User: The target is an AsnC family transcriptional regulator from Actinomycetota.

Target sequence: MPQDGFVDAVDARILLELAEHPRATTLAIADRAGISRNTAQTRIARLEAGSLDSFERRISPAALGYPLTAFITAQVTQRLLDEVAAALAGVPEVLEVQGISGPVDLMVHVVARDADDLYRIAGLILAIPGVERTNTALVMRQLVDYRIKPLLHQAAGLG

Starting minibinder: RDFTPEEVERLKAAFQRAMKKNPSKIVTVKFYGNLPSLEINFEKGAFQTEEDKKFAIKIMKKLIEAPEKSSEELDDEFYASI

Predicted starting complex, target first:
Amino acid sequence: MPQDGFVDAVDARILLELAEHPRATTLAIADRAGISRNTAQTRIARLEAGSLDSFERRISPAALGYPLTAFITAQVTQRLLDEVAAALAGVPEVLEVQGISGPVDLMVHVVARDADDLYRIAGLILAIPGVERTNTALVMRQLVDYRIKPLLHQAAGLG
Amino acid sequence: RDFTPEEVERLKAAFQRAMKKNPSKIVTVKFYGNLPSLEINFEKGAFQTEEDKKFAIKIMKKLIEAPEKSSEELDDEFYASI
Repeated sequence: MPQDGFVDAVDARILLELAEHPRATTLAIADRAGISRNTAQTRIARLEAGSLDSFERRISPAALGYPLTAFITAQVTQRLLDEVAAALAGVPEVLEVQGISGPVDLMVHVVARDADDLYRIAGLILAIPGVERTNTALVMRQLVDYRIKPLLHQAAGLG
Repeated sequence: RDFTPEEVERLKAAFQRAMKKNPSKIVTVKFYGNLPSLEINFEKGAFQTEEDKKFAIKIMKKLIEAPEKSSEELDDEFYASI
């Protein structure tokens, strides 16, 4: 049995089937992965509880009318970090915020409707008390789409 | 889309001219081969004018528009508009 949040070879085979057939029944997954229905049911439940992100992450910002993507790095006053994070959570166009190592403190993933909108959002972020400097880098091209299948194939093949 | 070598040189020259004409230091455009890079840098307390805002937004719009245009649409009028 896999540890909480850890994907083993059996789990990887199940996830490959779900990647191709997201609405597949437990029975269909078991059949195609070459495992018992009980094993599939137990593994899927555990994966859902600890290894799968929400449906929300599948929704395209472009489909919602936000075709621009930018990454904003910010230098922040450390004693105000929690307040800055709370303020960033109040900005709908901010998809996620990560604390990073290096010369800047935060990486802010932003989407926007157009250039005017992006400038407005960057200004809102700079105005947050505790934000001292920002650098906005516009995503010009998507060179490699998000994908996890190469790692799943490795995990399934090593099993 | 990929730009032809001629398109890259014309785009690069046009953006370089635009950067020289505007004293604003908040916008940086560079080309890494066929790929443009745009960065906008803000500092709290730095004085930013309406002209700085208009320049930054214009440059962003031109960079977004360029790959959406065909080689025929990337004409002298487009390059002059940068």

All structures and changes in binding here are computed predictions, not measurements.

The first trial puts glycine in place of the binder's Glu39, leucine in place of Lys44, and arginines in place of Ile57 and Lys61. On the target, Glu39 hydrogen-bonds to Asn135, Lys44 to the backbone of Leu126, Ile128, Val131 and Glu132, Ile57 rests against Asp116 and Tyr119, and Lys61 forms a salt bridge with Asp116. Is this variant worse at binding?

Expert: Yes, it is predicted to be far worse than the starting design, which remains the parent sequence. No reliable bound arrangement emerges, so the new contacts are unknown and no single mutation can be blamed.

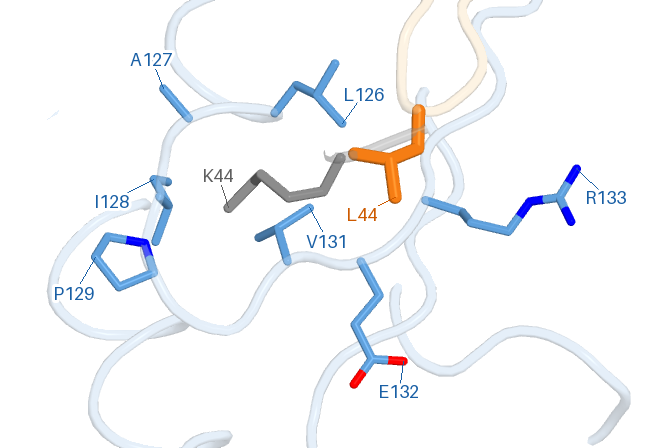
Leucine (orange, new) in place of Lys44 (gray, old), beside the target's Leu126, Ile128, Val131 and Glu132 (blue). Here and below, any dashes link polar atoms that lie close in one sampled model; only those that persist from model to model count as bonds in the text.

User: Take arginine in place of Lys61 alone, at the salt bridge with the target's Asp116. Where does that stand relative to the parent sequence?

Expert: Far behind in predicted binding. Arginine keeps the charge and the bridge, so the contacts don't explain the drop. Its broader tip may fit less well.

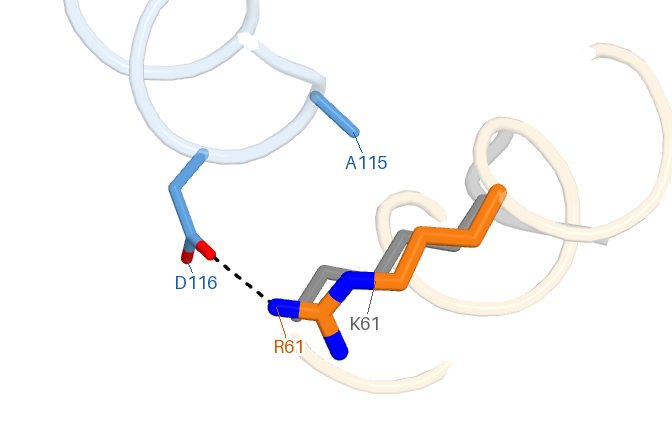
Arginine in place of Lys61, with the target's Ala115 and Asp116.

User: Next come proline in place of Leu35, arginine in place of Glu39, asparagine in place of Gln48 and threonine in place of Ile64. On the target, Leu35 touches Arg141, Glu39 bonds to Asn135, Gln48 grazes Tyr119 and Leu126, and Ile64 meets Leu68 and Leu138. Is this a weaker or stronger partner?

Expert: Much weaker, the prediction suggests, with no dependable placement on the target. Proline may distort the binder's strand, and threonine may suit the two leucines poorly, but neither is tested alone.

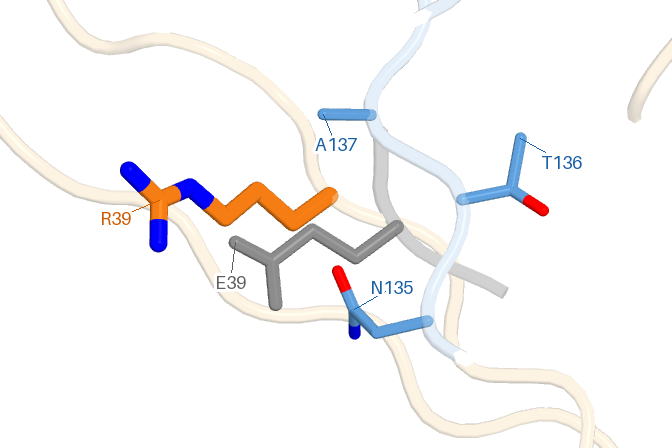
Arginine in place of Glu39, near the target's Asn135, Thr136 and Ala137.

User: Consider aspartate in place of Glu39, glutamines in place of Lys44 and Met60, and glutamate in place of Leu63. The first two positions make the hydrogen bonds already described, Met60 lies against the target's Ala115 and Tyr119, and Leu63 brushes its Met140. Is that favourable or unfavourable?

Expert: Strongly unfavourable as modelled, and the complex is too uncertain to read. Making two hydrophobic helix positions polar could contribute.

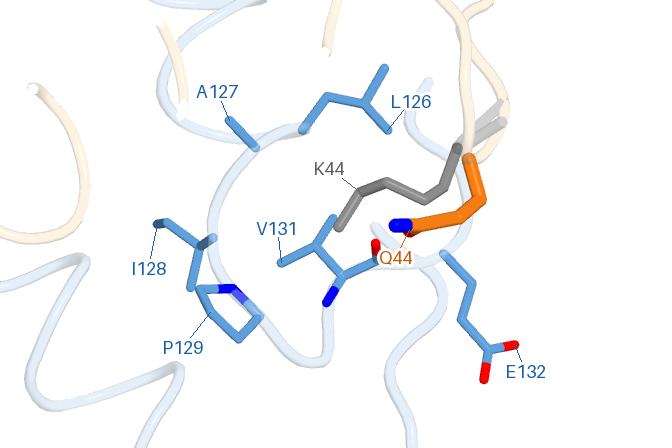
Glutamine in place of Lys44, by the target's Leu126, Ile128, Val131 and Glu132.

User: The binder's Asn41 sits against the target's Asn135 and hydrogen-bonds to it. Is serine in its place worse?

Expert: Yes, predicted binding is worse. Serine only skims the target's Thr134 and Asn135, probably being too short to keep the bond. The binder's Pro36, Glu39 and Phe42 also lose interactions with the target's Met140, Asn135 and Ala122, respectively.

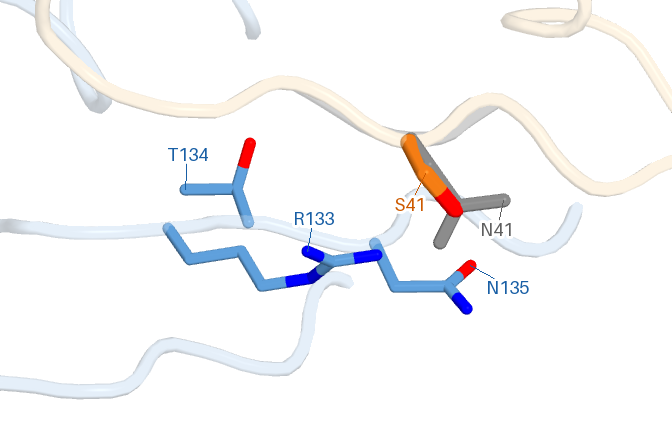
Serine in place of Asn41, opposite the target's Arg133, Thr134 and Asn135.

User: Now take arginine in place of Pro36, leucine in place of Asn41, glutamine in place of Glu43 and aspartate in place of Ala56. The originals meet the target's Met140, Asn135, Arg133 and Tyr119, in that order. Where does this variant stand?

Expert: It is computed to fall far behind the parent sequence. Arg36 still touches Met140, and Asp56 gains a hydrogen bond to Tyr119, but Leu41 loses the bond to Asn135 and Gln43 the salt bridge to Arg133. The binder's Leu35 and Lys44 lose packing too, so the damage may be cumulative.

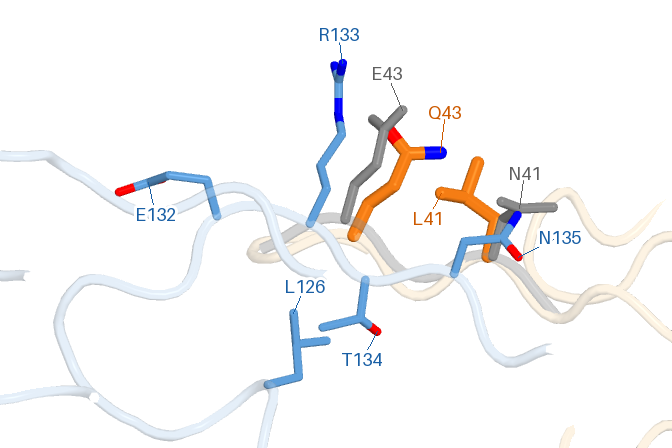
Glutamine in place of Glu43 and leucine in place of Asn41, along the target's Glu132 to Asn135.

User: What about glutamine in place of Leu35, leucine in place of Phe42, aspartate in place of Glu43 and asparagine in place of Ile57? Phe42 nestles against the target's Tyr119, Ala122 and Leu126, while the others cover its Arg141, Arg133, Asp116 and Tyr119. Weaker or stronger?

Expert: Much weaker, by prediction. Leu42 keeps its backbone bond but packs only against Leu126, and Asp43 makes no salt bridge. Gln35 stays on Arg141 and Asn57 hydrogen-bonds to Asp116, but binder positions 42, 57 and 60 all leave Tyr119. Uncovering that ring is a plausible cost.

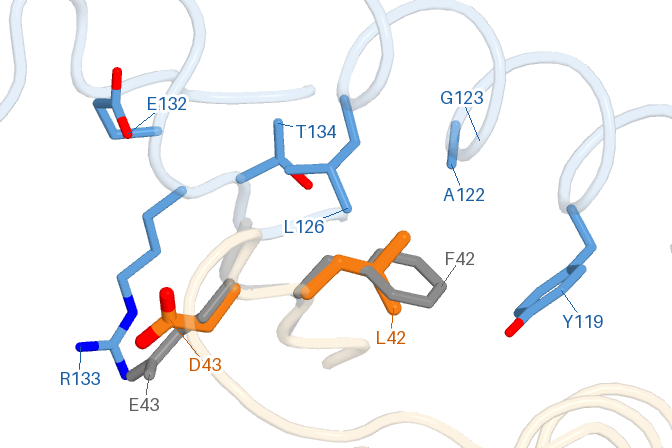
Leucine in place of Phe42 and aspartate in place of Glu43, with the target's Tyr119, Leu126 and Arg133.

User: State whether tyrosine in place of Met60, which touches the target's Ala115 and Tyr119, is favourable or unfavourable.

Expert: Unfavourable, by a large predicted margin. Tyrosine reaches the target's Ala115, Leu118 and Thr136 but leaves Tyr119. The binder also loses Leu38's backbone bond to Leu138, Lys44's bond to Leu126 and Pro36's contact with Met140, suggesting that the rigid ring shifts the whole interface.

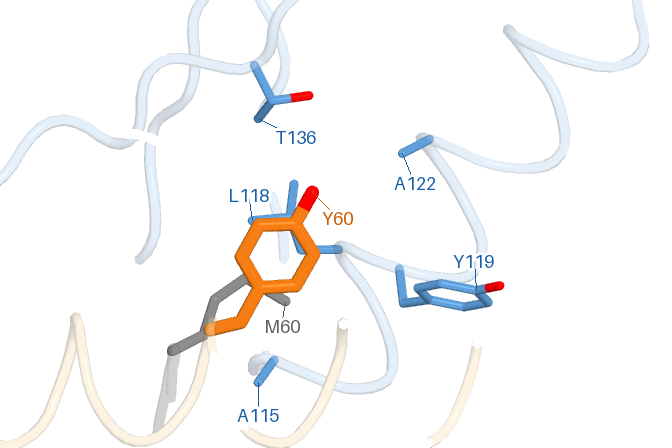
Tyrosine in place of Met60, among the target's Ala115, Leu118, Tyr119 and Thr136.

User: Another trial has tryptophan in place of Asp2, leucine in place of Phe42, isoleucine in place of Lys44 and asparagine in place of Leu63. Asp2 forms a salt bridge with the target's Arg141, Phe42 and Lys44 both touch its Leu126, and Leu63 grazes its Met140. Is binding worse?

Expert: Yes, it is expected to be far worse, and no trustworthy complex results. Isoleucine cannot make lysine's side-chain hydrogen bonds, which is one possible cause among several.

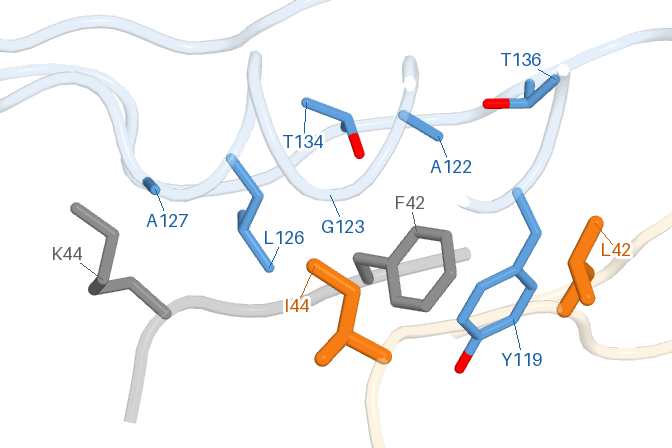
Leucine in place of Phe42 and isoleucine in place of Lys44, overlaid on the parent's pose near the target's Tyr119, Ala122 and Leu126.

User: The binder's Pro36 leans on the target's Met140. Where does aspartate in its place stand?

Expert: Far behind the parent sequence in the prediction. Aspartate hardly reaches Met140, and the binder loses Leu35's packing on Arg141 and Glu39's bond to Asn135. A carboxylate probably suits methionine less than proline's nonpolar ring does.

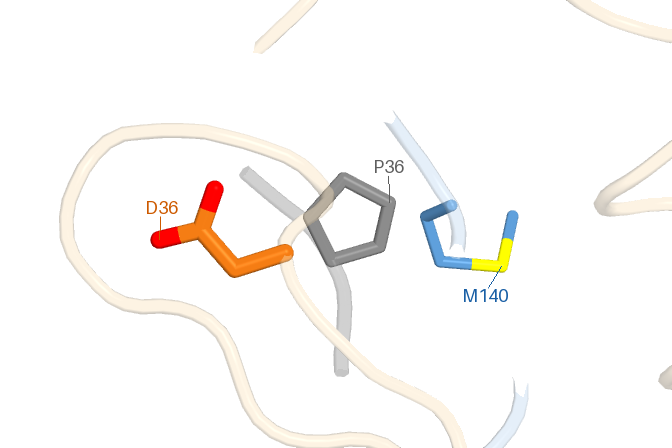
Aspartate in place of Pro36, beside the target's Met140.

User: Take leucine in place of Ile26, isoleucine in place of Leu38, tryptophan in place of Glu43 and valine in place of Ile64. On the target, Ile26 skims Tyr119, Leu38 holds Leu138 through side chain and backbone, Glu43 pairs with Arg133, and Ile64 touches Leu68 and Leu138. Is this a weaker or stronger partner?

Expert: Much weaker, as modelled. Leu26 makes no lasting contact, Ile38 loses the backbone bond, Trp43 lies on Arg133 without a salt bridge, and Val64 reaches only Leu68. A looser hold on Leu138 may matter, though the mutations aren't separated.

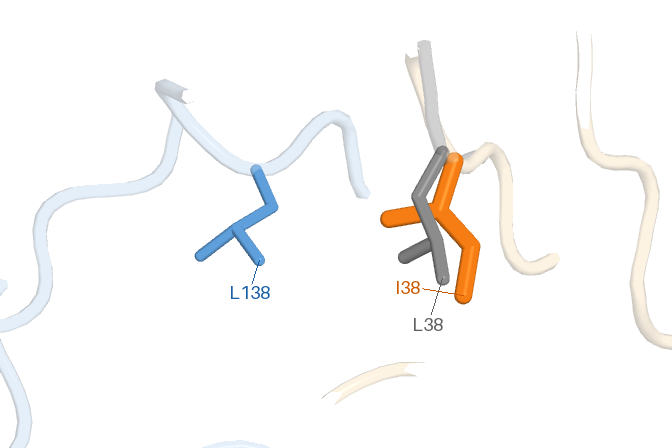
Isoleucine in place of Leu38, next to the target's Leu138.

User: Is leucine in place of Ile64, against the target's Leu68 and Leu138, favourable or unfavourable?

Expert: Favourable for predicted binding, and this variant becomes the parent sequence. Leucine keeps both contacts, and the binder's Glu39 gains one with the target's Ala137. Moving the side chain's branch point may let the helix settle more comfortably.

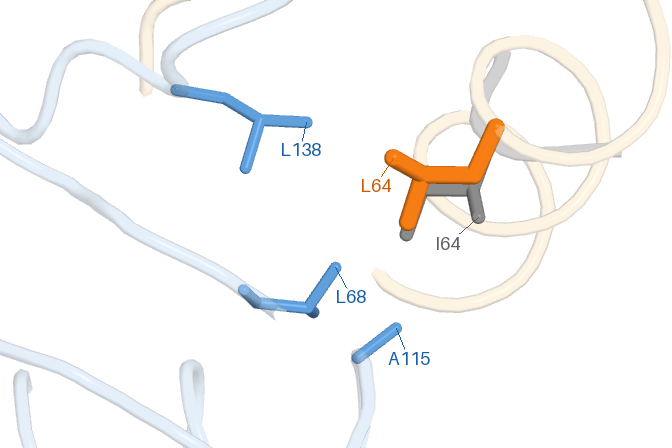
Leucine in place of Ile64, with the target's Leu68, Ala115 and Leu138.

User: The binder's Leu35 rests on the target's Arg141. Is glutamate in its place worse than the new parent sequence?

Expert: No, their predicted binding is comparable, and Leu35 stays. Glutamate keeps the packing and adds a salt bridge to Arg141, whose benefit may be offset by the cost of drawing the charges out of water.

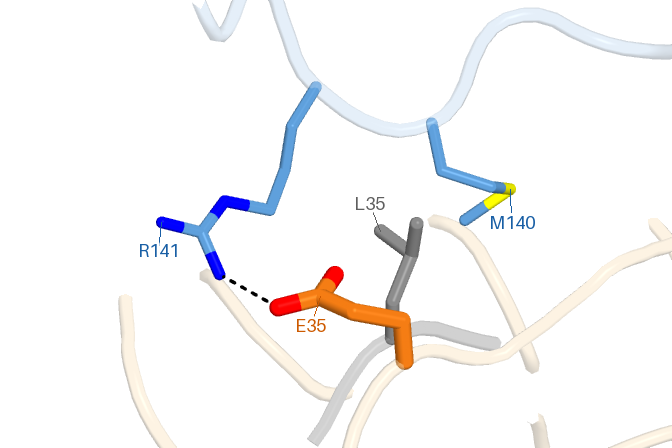
Glutamate in place of Leu35, near the target's Met140 and Arg141.

User: Where does glutamate in place of Ile57, which touches the target's Asp116 and Tyr119, leave the binder?

Expert: Far behind, according to the prediction. The packing gives way to a negative charge close to Asp116, so repulsion is a likely cause. The binder's Glu39 and Phe42 also slip off the target's Ala137 and Ala122.

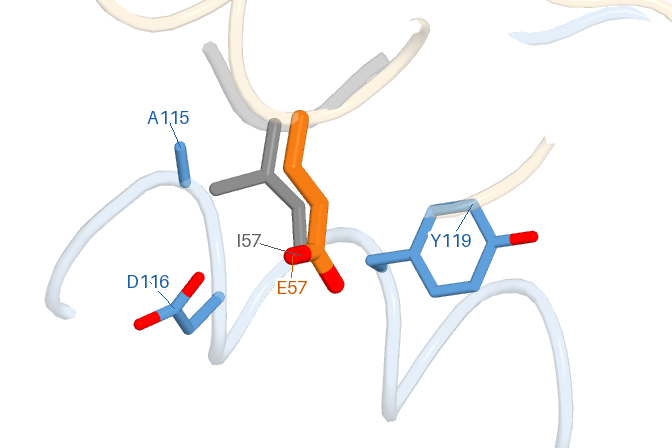
Glutamate in place of Ile57, facing the target's Ala115, Asp116 and Tyr119.

User: Does isoleucine in place of Phe42, the ring against the target's Tyr119, Ala122 and Leu126, make a weaker or stronger partner?

Expert: Weaker, the calculation suggests. Isoleucine retains Leu126 and the backbone bond to the target's Thr134, but gives up Tyr119 and Ala122. Losing those contacts with nothing in return probably accounts for it.

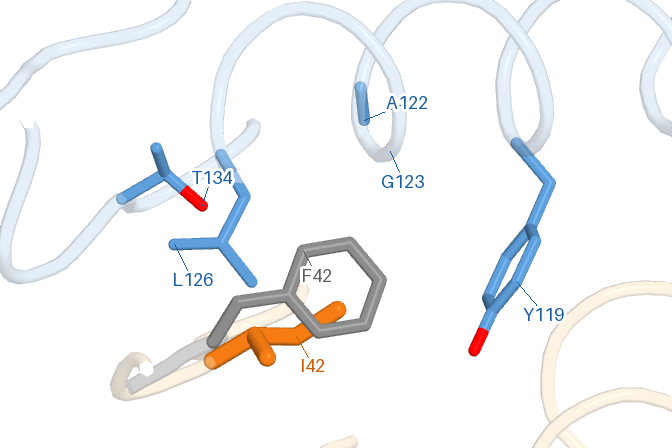
Isoleucine in place of Phe42, with the target's Tyr119, Ala122, Leu126 and Thr134.

User: Consider glutamate in place of Asp2, glutamine in place of Phe42, proline in place of Phe47 and isoleucine in place of Leu64. Asp2 pairs with the target's Arg141, Phe42 covers the patch just described, Phe47 has no consistent target contact, and Leu64 meets the target's Leu68 and Leu138. Favourable or unfavourable?

Expert: Favourable as predicted, and all four mutations pass into the parent sequence. Glu2 only grazes Arg141, Pro47 makes no lasting contact, and the restored Ile64 touches both leucines. Gln42 keeps the backbone bond and hydrogen-bonds to the target's Tyr119, while the binder's Lys44 stops packing against Leu126. The new bond may help, or proline may stiffen its loop, but no mutation can take the credit alone.

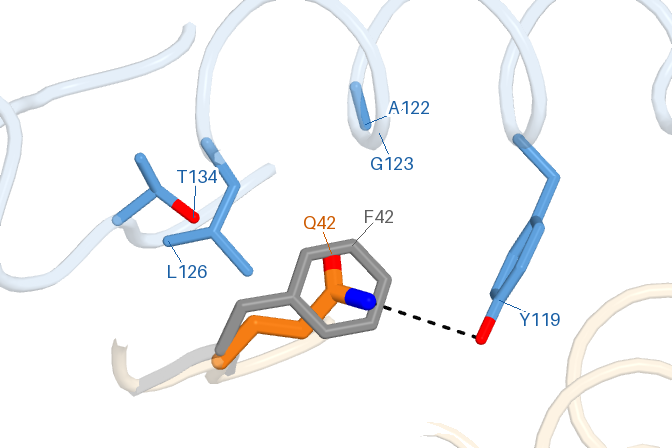
Glutamine in place of Phe42, with the target's Tyr119, Ala122, Leu126 and Thr134.

User: Is glutamate in place of Pro36, on the target's Met140, worse than this parent sequence?

Expert: Yes, modelled binding is worse. Glutamate still touches Met140, but the binder's Glu39 and Asn41 lose packing on the target's Ala137 and Asn135, and Gln42 loses its bond to Tyr119. As with aspartate, the effects spread, hinting that proline holds the strand in shape.

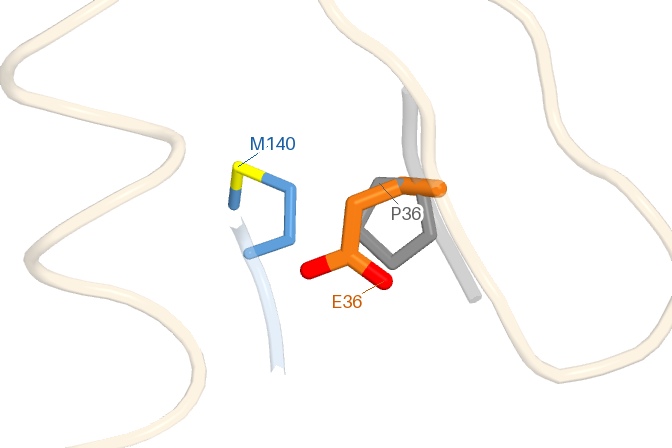
Glutamate in place of Pro36, beside the target's Met140.

User: The binder's Glu43 forms a salt bridge with the target's Arg133. Where does lysine in its place stand?

Expert: Level with the parent sequence in predicted binding, so Glu43 stays. Lysine brings a like charge near Arg133 yet still lies against it, so packing may matter more here than charge. Gln42's bond to the target's Tyr119 also disappears, which cautions against treating it as essential.

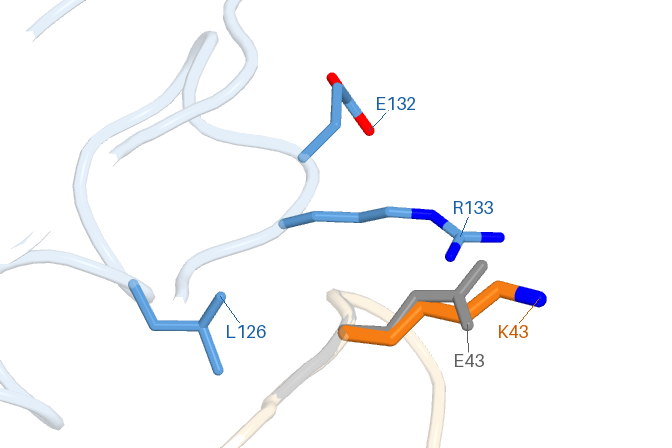
Lysine in place of Glu43, near the target's Leu126, Glu132 and Arg133.

User: Which design is best overall, and what does this target want from a binder?

Expert: The best has glutamate in place of Asp2, glutamine in place of Phe42 and proline in place of Phe47, with position 64 back at isoleucine. It is predicted to bind far better than the start, through a confidently modelled interface.

Final sequence: REFTPEEVERLKAAFQRAMKKNPSKIVTVKFYGNLPSLEINQEKGAPQTEEDKKFAIKIMKKLIEAPEKSSEELDDEFYASI

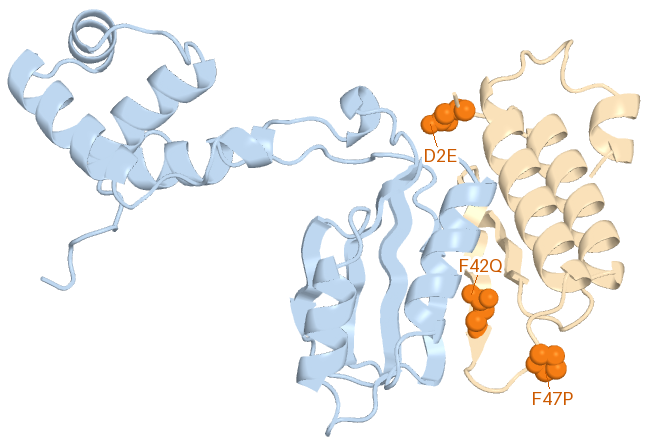
The whole final complex, with the target pale blue, the binder pale orange and side chains that differ from the start as orange spheres.

The predictions favor a binder strand paired with the target's strand, the backbones of binder positions 38, 40, 42 and 44 bonding to the target's Leu138, Thr136, Thr134 and Glu132. Along it, they prefer proline at 36 against Met140 and asparagine at 41 against Asn135. Position 42 does best when it reaches the target's Tyr119, as phenylalanine does and as glutamine does alongside its companion mutations. Glu39 and Lys44 supply hydrogen bonds that look worth keeping, though neither is changed alone.

On the binder's helix, they favor hydrophobic Ile57 and flexible Met60 around the target's Ala115 and Tyr119, lysine at 61 opposite Asp116, and leucine or isoleucine at 64 against Leu68 and Leu138.

They disfavor acidic residues at binder position 36, serine at 41, isoleucine at 42, glutamate at 57, tyrosine at 60 and even arginine at 61. Adding a salt bridge at 35 or removing one at 43 leaves predicted binding about the same, so charge pairing with those target arginines appears to matter less than a close fit.